User: A lone phenylalanine sits among the charged and aliphatic side chains of a site on the polymerase beta nucleotidyltransferase domain-containing protein from Cyanophyceae.

The target sequence is: MTQLTEERKQEIIAEVLAARANREQFLLEMKQRQQAGLKIAQKCASLLKEKYGVTKVVLFGSLLNYEEITPHSDPDLAVWDLPEKDYFKAIAELDNGQDFEVDLVEVQKAHPYILAAIAQGVEL

My starting minibinder, 66 residues long, is: SMARQYARLRGVVDRSDIPEETKRLARAYIEMVENTDATENQIADVFIYVLYNAEPSEEDVRRVFQ

Here is the predicted structure of the unmutated complex.
């Protein structure tokens, strides 16, 4: 059963308190991450449509809701009509070694409650 | 034993002013890391998430780990 070391507990306290001491700056950084993530998502959507024949792309998940964004938030993209054989090639081409790890969800394979989240998303 | 820390973290959620849906999500994260083979980093991420979003006093943040 995993425990937190005393060092880790102090790191958690310090991280939380530092975030509060710099809340205004943190919110600015989260807005900047949202903006950067949206730009990457749009670029990925264009590539998917132009190169892989994807017919529709929907951004969903934490990047949509300003209050849900964290320093680790990444774009979640739902895609229609991506040929199944191209999934790994497509996801590899979206992986550019930058600050974002784009997640790709094939709608025909999505669980019903993931479909509900996608329905609340934004078409790109 | 992390039982005390998890109980105090749940108390932070219960006393917070965040929306009930957010409380439910926070409780689910706590239950997940408590009842699985979560790594230390995964557990820490849940503590950070909850303590940041629930906005307890600085004193209460420290008290979680005492």
């Amino acid at each position: 059963m995993t425990q937190l070391t005393e060092e880790r507990k102090q790191e958690i306290i310090a991280e939380v308190l530092a975030a509060r001491a710099n809340r205004e700056q943190f919110l600015l950084e989260m807005k900047q991450r949202q903006q950067a993530g949206l730009k990457i998502a749009q670029k990925c959507a264009s590539l998917l449509k132009e190169k892989y024949g994807v017919t529709k792309v929907v951004l969903f998940g934490s990047l949509l809701n300003y209050e849900e964004i964290t320093p680790h938030s990444d774009p979640d993209l739902a895609v229609w009509d991506l040929p199944e054989k191209d999934y790994f090639k497509a996801i590899a081409e979206l992986d550019n070694g930058q600050d974002f790890e784009v997640d790709l969800v094939e709608v025909q394979k999505a669980h019903p409650y993931i479909l509900a989240a996608i329905a609340q998303g934004v078409e790109l | 034993s992390m039982a005390r820390q998890y109980a105090r973290l749940r108390g932070v959620v219960d006393r917070s002013d965040i929306p009930e849906e957010t409380k439910r999500l926070a409780r689910a994260y706590i239950e997940m890391v408590e009842n699985t083979d979560a790594t230390e980093n995964q557990i820490a991420d849940v503590f950070i998430y909850v303590l940041y979003n629930a906005e307890p006093s600085e004193e209460d943040v420290r008290r979680v780990f005492q």

How are its mutants compared?

Reply: The structures are computed, as is every verdict on whether a mutation strengthens, weakens or maintains binding; nothing is measured. Each mutant is built on the best binder so far, called the reference, and compared with it.

User: What does Y49W/V61I do?

Reply: The starting binder has no reliable pose, so the contacts of its Tyr49 in helix 3 and Val61 in helix 4 are unknown. The mutant comes out ahead in the prediction and becomes the reference. Trp49 hydrogen-bonds to the backbone of target Glu67 and rests against Glu68, while Ile61 meets target Ile13. Larger side chains may fill the interface better, but neither mutation can be credited alone.

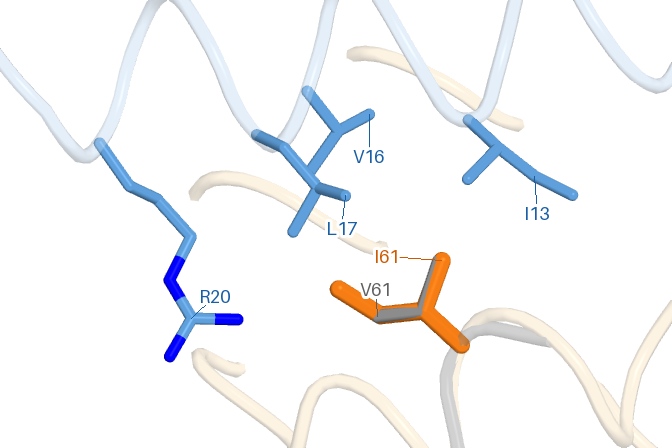
V61I near target Ile13, Val16, Leu17 and Arg20, with the old binder overlaid on the new pose, the old side chain gray, the new orange and target residues blue. Each close-up shows one of several predicted models, with close polar atoms joined by dashes; the discussion ignores those that don't recur across predictions.

User: What about E55P?

Reply: Binder Glu55, in a loop, forms a salt bridge with target Arg23. The calculation strongly disfavors proline, and no dependable pose emerges. Losing the charge and stiffening the loop could both contribute.

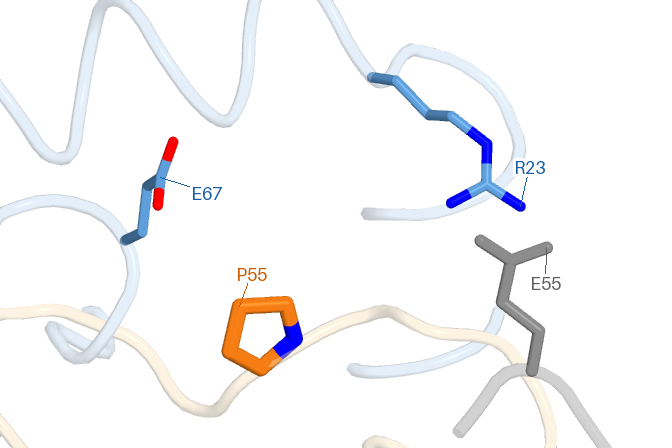
E55P overlaid on the reference pose, beside target Arg23 and Glu67.

User: And E55Y?

Reply: This replaces the same partner of target Arg23. The mutant falls far behind in the prediction, again without a clear pose. Tyrosine lacks proline's backbone constraint, so the missing negative charge is the likelier common cause.

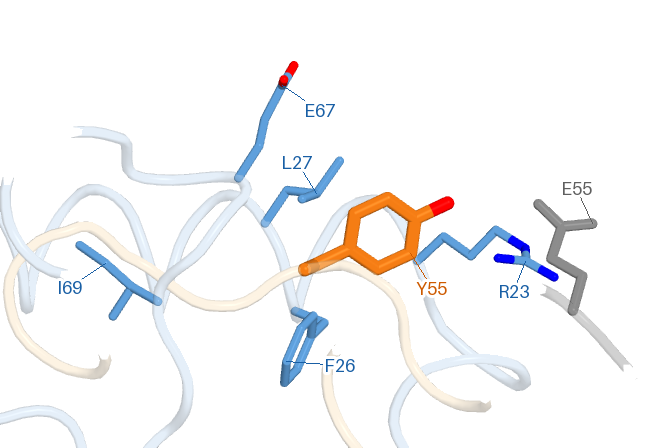
E55Y on the reference pose, near target Arg23, Phe26, Leu27 and Glu67.

User: How does D45L fare?

Reply: Asp45, in binder helix 3, lies against target Thr70 and hydrogen-bonds to it. The mutant is expected to be a much weaker binder, and its placement is uncertain. Leucine cannot make that bond and probably suits this polar loop poorly.

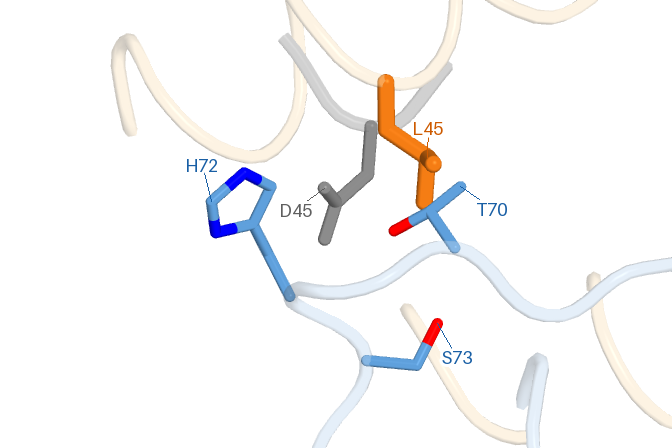
D45L on the reference pose, facing target Thr70, His72 and Ser73.

User: What happens with E40Y?

Reply: Glu40, in binder helix 3, contacts target Leu4 and Arg8 and hydrogen-bonds to the side chain and backbone of Thr5. The prediction is about level, so the reference stays. Tyr40 lies against target Thr2 and Gln3 instead. Elsewhere, binder Met32 reaches target Tyr113, and binder Asn41 hydrogen-bonds to target Asp74. These gains may offset the losses.

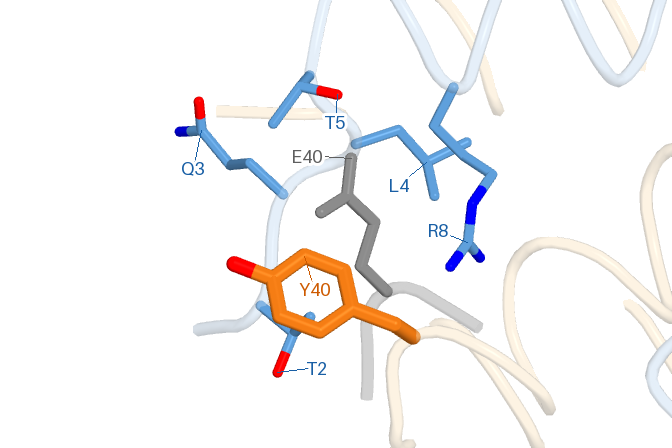
E40Y beside target Thr2, Gln3, Leu4, Thr5 and Arg8.

User: What about L51K/Y52Q?

Reply: In binder helix 3, Leu51 touches target Val16, and Tyr52 lies against target Ala19, Arg20 and Phe26, the site's phenylalanine. The pair is heavily disfavored by the calculation. No trustworthy pose remains, plausibly because polar side chains now face a largely nonpolar patch, though their effects are not separated here.

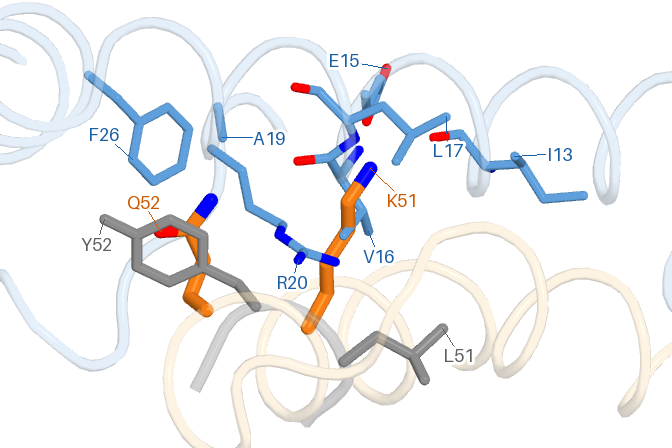
L51K/Y52Q on the reference pose, around target Val16, Ala19, Arg20 and Phe26.

User: And A38L/F65G?

Reply: The backbone of Ala38, in a binder loop, hydrogen-bonds to target Thr2, while Phe65 in helix 4 covers target Lys9, Ile12 and Ile13. This mutant comes out behind in the prediction and cannot be placed reliably. Glycine removes the ring's packing surface and may loosen the helix, but the leucine could also contribute.

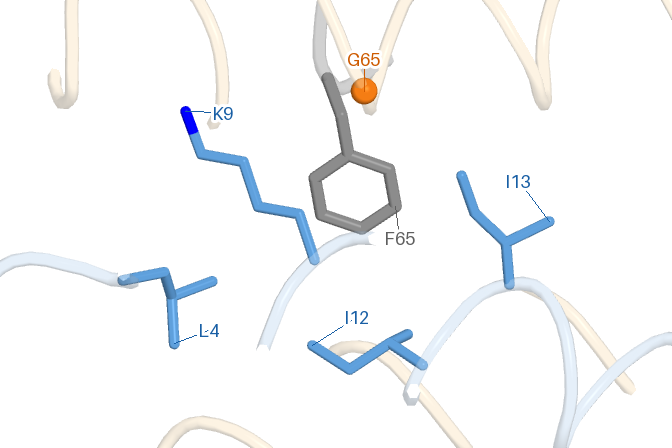
F65G on the reference pose, near target Leu4, Lys9, Ile12 and Ile13.

User: What does D45S do?

Reply: It replaces the binder aspartate that touches and hydrogen-bonds to target Thr70. The mutant is expected to be a stronger binder and becomes the reference. Ser45 keeps both interactions, while binder Glu40 gains a salt bridge with target Arg8 and loses its bond to the backbone of target Thr5. A small, neutral hydroxyl may satisfy Thr70 without the cost of burying a charge.

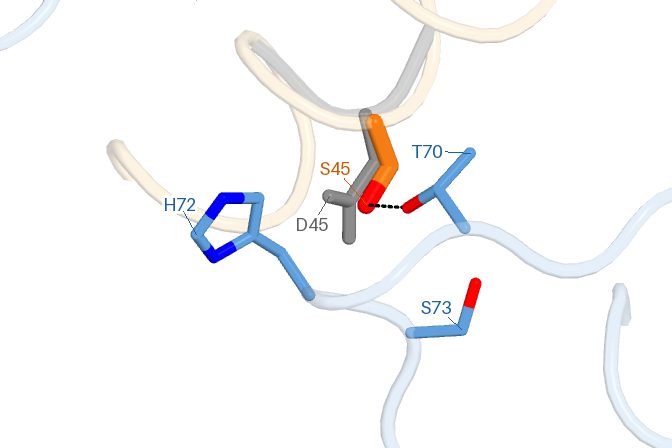
D45S beside target Thr70, His72 and Ser73.

User: How about I48K?

Reply: Ile48, in binder helix 3, nestles among target Ile12, Glu15, Val16 and Thr70. The calculation disfavors the mutation. Lys48 still touches Ile12 and Glu15, forming a salt bridge with the latter, but approaches the target's positive Arg8. Binder Tyr29 and Ser45 lose hydrogen bonds to target Glu68 and Thr70, respectively. Binder Glu40 trades its salt bridge for a bond to the backbone of target Thr5, and binder Ala44 meets Arg8. Repulsion and lost contacts probably outweigh the gains.

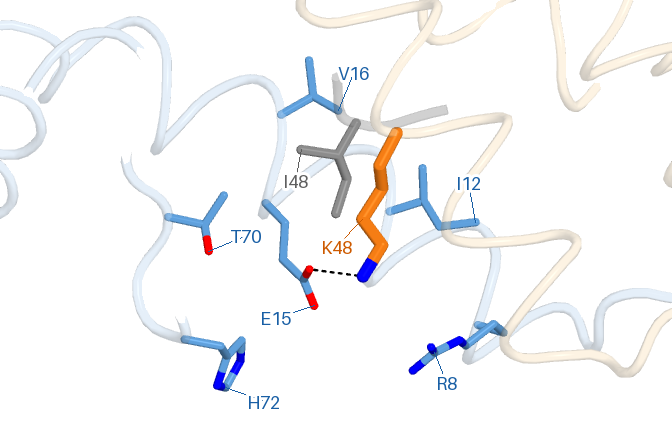
I48K among target Arg8, Ile12, Glu15, Val16 and Thr70.

User: What does L51K do alone?

Reply: Binder Leu51 rests on target Val16. Lysine puts the mutant far behind in the prediction, with no convincing pose. This mutation is therefore damaging even without Y52Q, probably because it brings a charge against a hydrophobic side chain.

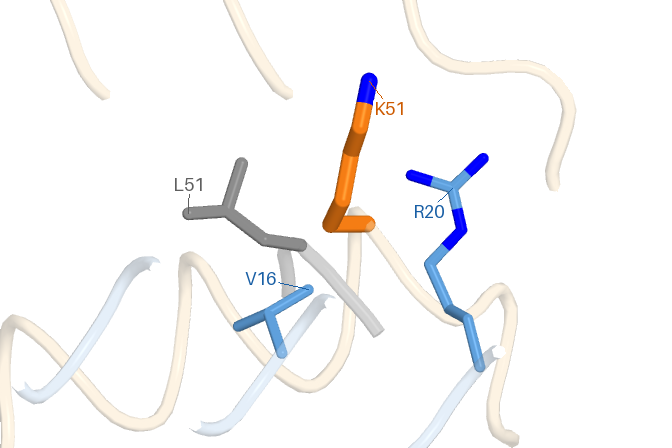
L51K on the reference pose, near target Val16 and Arg20.

User: And Y52L?

Reply: In the current reference, binder Tyr52 contacts target Ala19, Arg23 and Phe26. A weaker binder is expected. Leu52 keeps Ala19 and Phe26 but exchanges Arg23 for target Val16, and binder Glu40 loses its salt bridge with target Arg8. Leucine seems to supply nonpolar surface without the ring's reach.

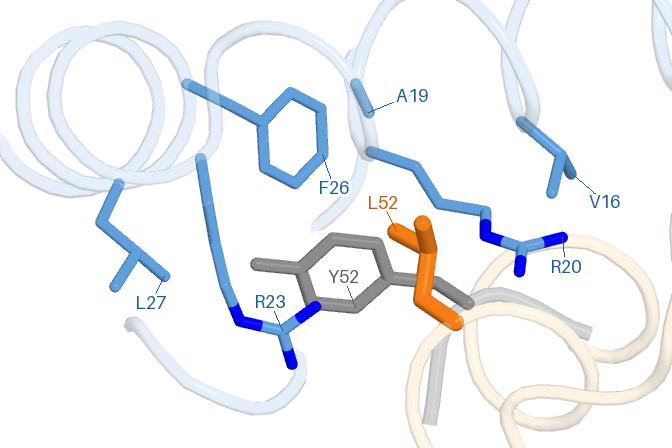
Y52L beside target Val16, Ala19, Arg23 and Phe26.

User: What happens with I43F/S57M?

Reply: Ile43, in binder helix 3, sits against target Thr2 and Leu4, while binder loop residue Ser57 only grazes target Arg20. The pair is disfavored by the calculation and has no settled pose. Phenylalanine might crowd the target's N-terminus, but either mutation could be responsible.

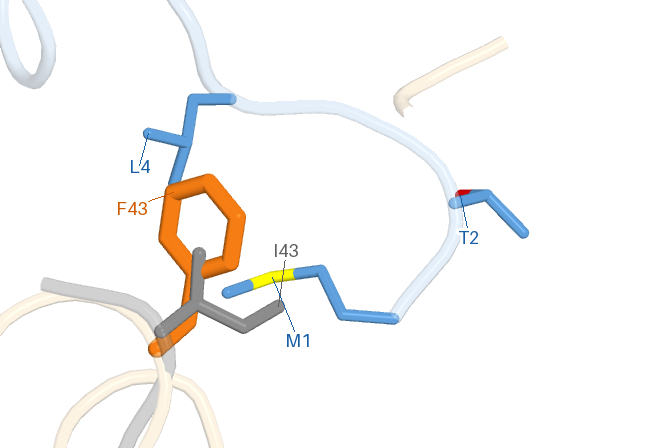
I43F near target Met1, Thr2 and Leu4.

User: How does Y52W fare?

Reply: This enlarges the binder ring lying against target Ala19, Arg23 and Phe26. Predicted binding is much weaker, and the pose becomes uncertain. Tryptophan may be too bulky; together with the leucine result, that suggests shape matters here as well as hydrophobicity.

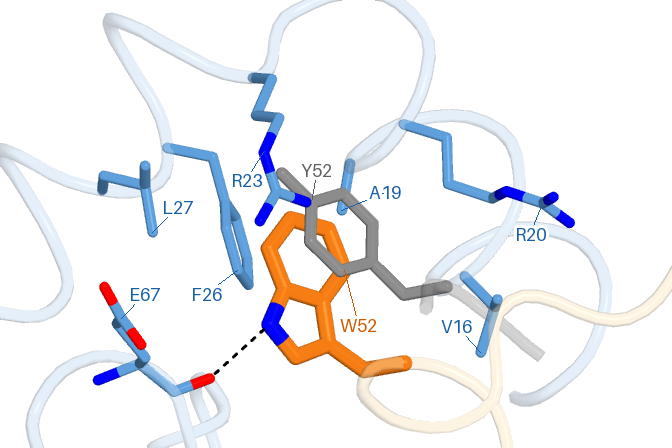
Y52W among target Val16, Ala19, Arg20, Arg23 and Phe26.

User: What about S1T?

Reply: Ser1, at the binder's N-terminus, just brushes target Gln3. The mutant comes out behind in the prediction. Thr1 makes the same faint contact, while binder Glu40 loses its salt bridge with target Arg8. The local contacts do not explain this result.

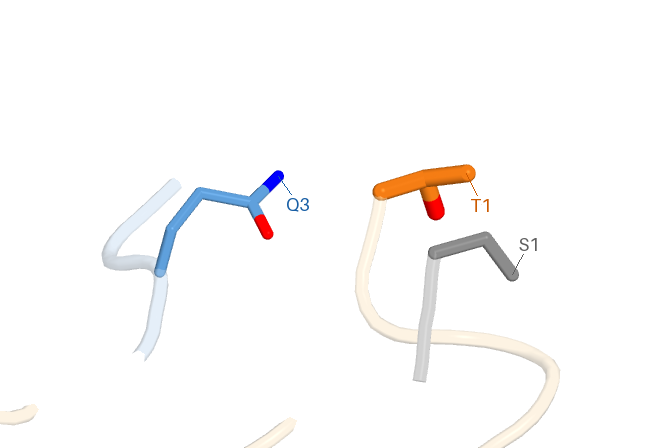
S1T beside target Gln3.

User: And A38Y?

Reply: Binder loop residue Ala38 now has only marginal contact with target Thr2. The calculation disfavors tyrosine and yields no reliable pose. The loop may prefer a small residue, though the contacts offer no clear explanation.

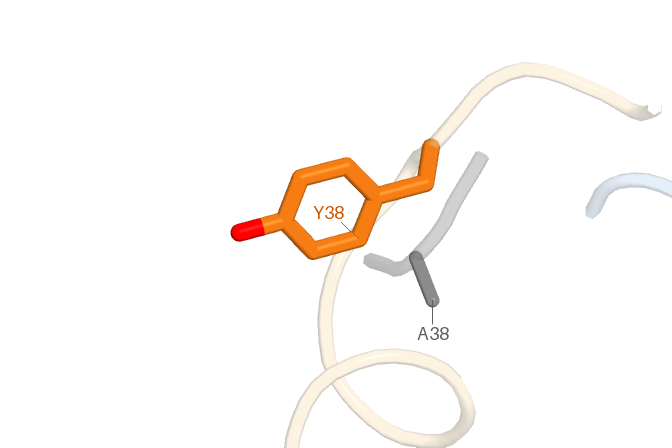
A38Y, with no target residue close enough to draw.

User: What does Y29K do?

Reply: Tyr29, in binder helix 2, hydrogen-bonds to target Glu68. The mutant comes out far ahead in the prediction and becomes the reference. Lys29 lies against Glu68 and forms a salt bridge with it. A flexible, positive side chain probably complements this carboxylate better than a neutral hydroxyl does.

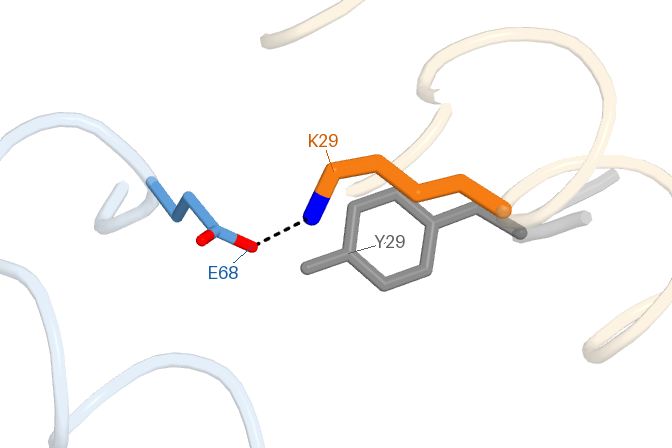
Y29K beside target Glu68.

User: How about Q42L?

Reply: Gln42, in binder helix 3, hydrogen-bonds to target Asp76 and Asp103, both on strands. The mutant is expected to bind much more weakly. Leu42 makes no consistent target contact, presumably because it has no hydrogen-bond donor to offer these acids.

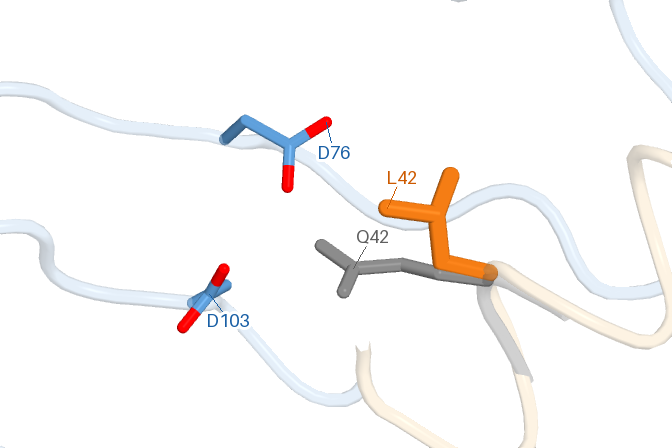
Q42L near target Asp76 and Asp103.

User: What happens with L25Y/E40R?

Reply: Leu25, in binder helix 2, skims target Glu68. Binder Glu40 touches target Leu4 and Arg8, with a salt bridge to the latter. The pair falls behind in the prediction. Tyr25 rests on Glu68 and hydrogen-bonds to it, but binder Lys29 loses its packing there. Arg40 touches target Thr2 and bonds through its backbone to Arg8, with their positive charges close together, while binder Ala44 reaches target His72. Repulsion or competition for Glu68 could explain the result; neither is isolated.

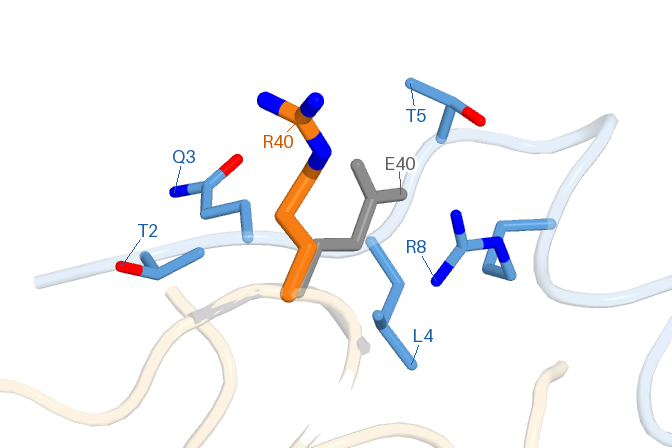
E40R beside target Thr2, Gln3, Leu4, Thr5 and Arg8.

User: And S45Q?

Reply: Binder Ser45 sits against target Thr70, hydrogen-bonding to it and to the backbone of target Ser73. Glutamine is strongly disfavored by the calculation. Gln45 touches target Thr70 and His72 but makes neither bond. Binder Gln42 also loses its bond to target Asp76, and binder Ile48 its contact with target Glu15. The longer side chain probably fits poorly and displaces its neighbors.

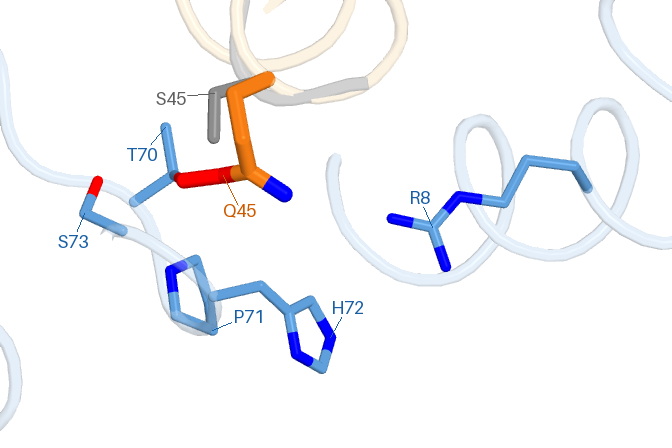
S45Q near target Arg8, Thr70, His72 and Ser73.

User: Which design is best overall?

Reply: The binder carrying Y29K/D45S/Y49W/V61I, which comes out far ahead of the start in the prediction and has a confidently modelled interface.

Its sequence is: SMARQYARLRGVVDRSDIPEETKRLARAKIEMVENTDATENQIASVFIWVLYNAEPSEEDIRRVFQ

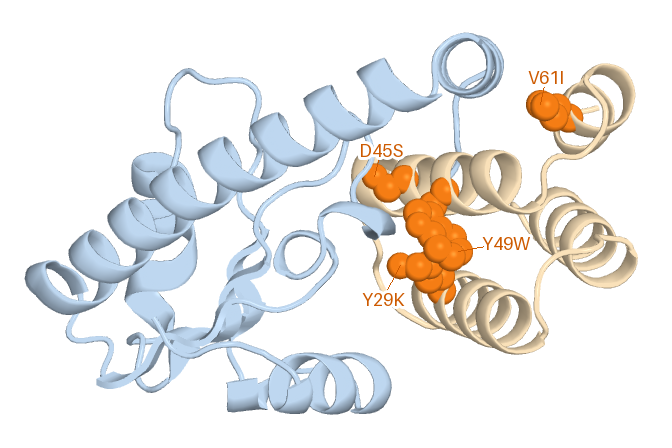
The whole final complex, with the target pale blue, the binder pale orange and side chains that differ from the start as orange spheres.

User: What does this target want from a binder?

Reply: The predictions favor nonpolar packing along the target helix running from Ile12 to Phe26, supplied by binder Ile48, Leu51 and Tyr52, with tyrosine preferred over leucine or tryptophan. Binder Ile61 and Phe65 extend that surface, and Trp49 meets target Glu67 and Glu68, although these positions change only in paired mutations.

Around that core, they favor matched polar groups on the binder: a positive Lys29 for target Glu68, a negative Glu55 for target Arg23, a hydrogen-bond donor at Gln42 for target Asp76 and Asp103, and a small hydroxyl at Ser45 for target Thr70 and Ser73. Binder position 40 tolerates tyrosine, at least alongside Asp45.

The calculation disfavors lysine at binder positions 48 and 51, leucine at 42, leucine or glutamine at 45, tyrosine at 38, threonine at 1 and loss of the acid at 55. It also suggests keeping positive charges away from target Arg8.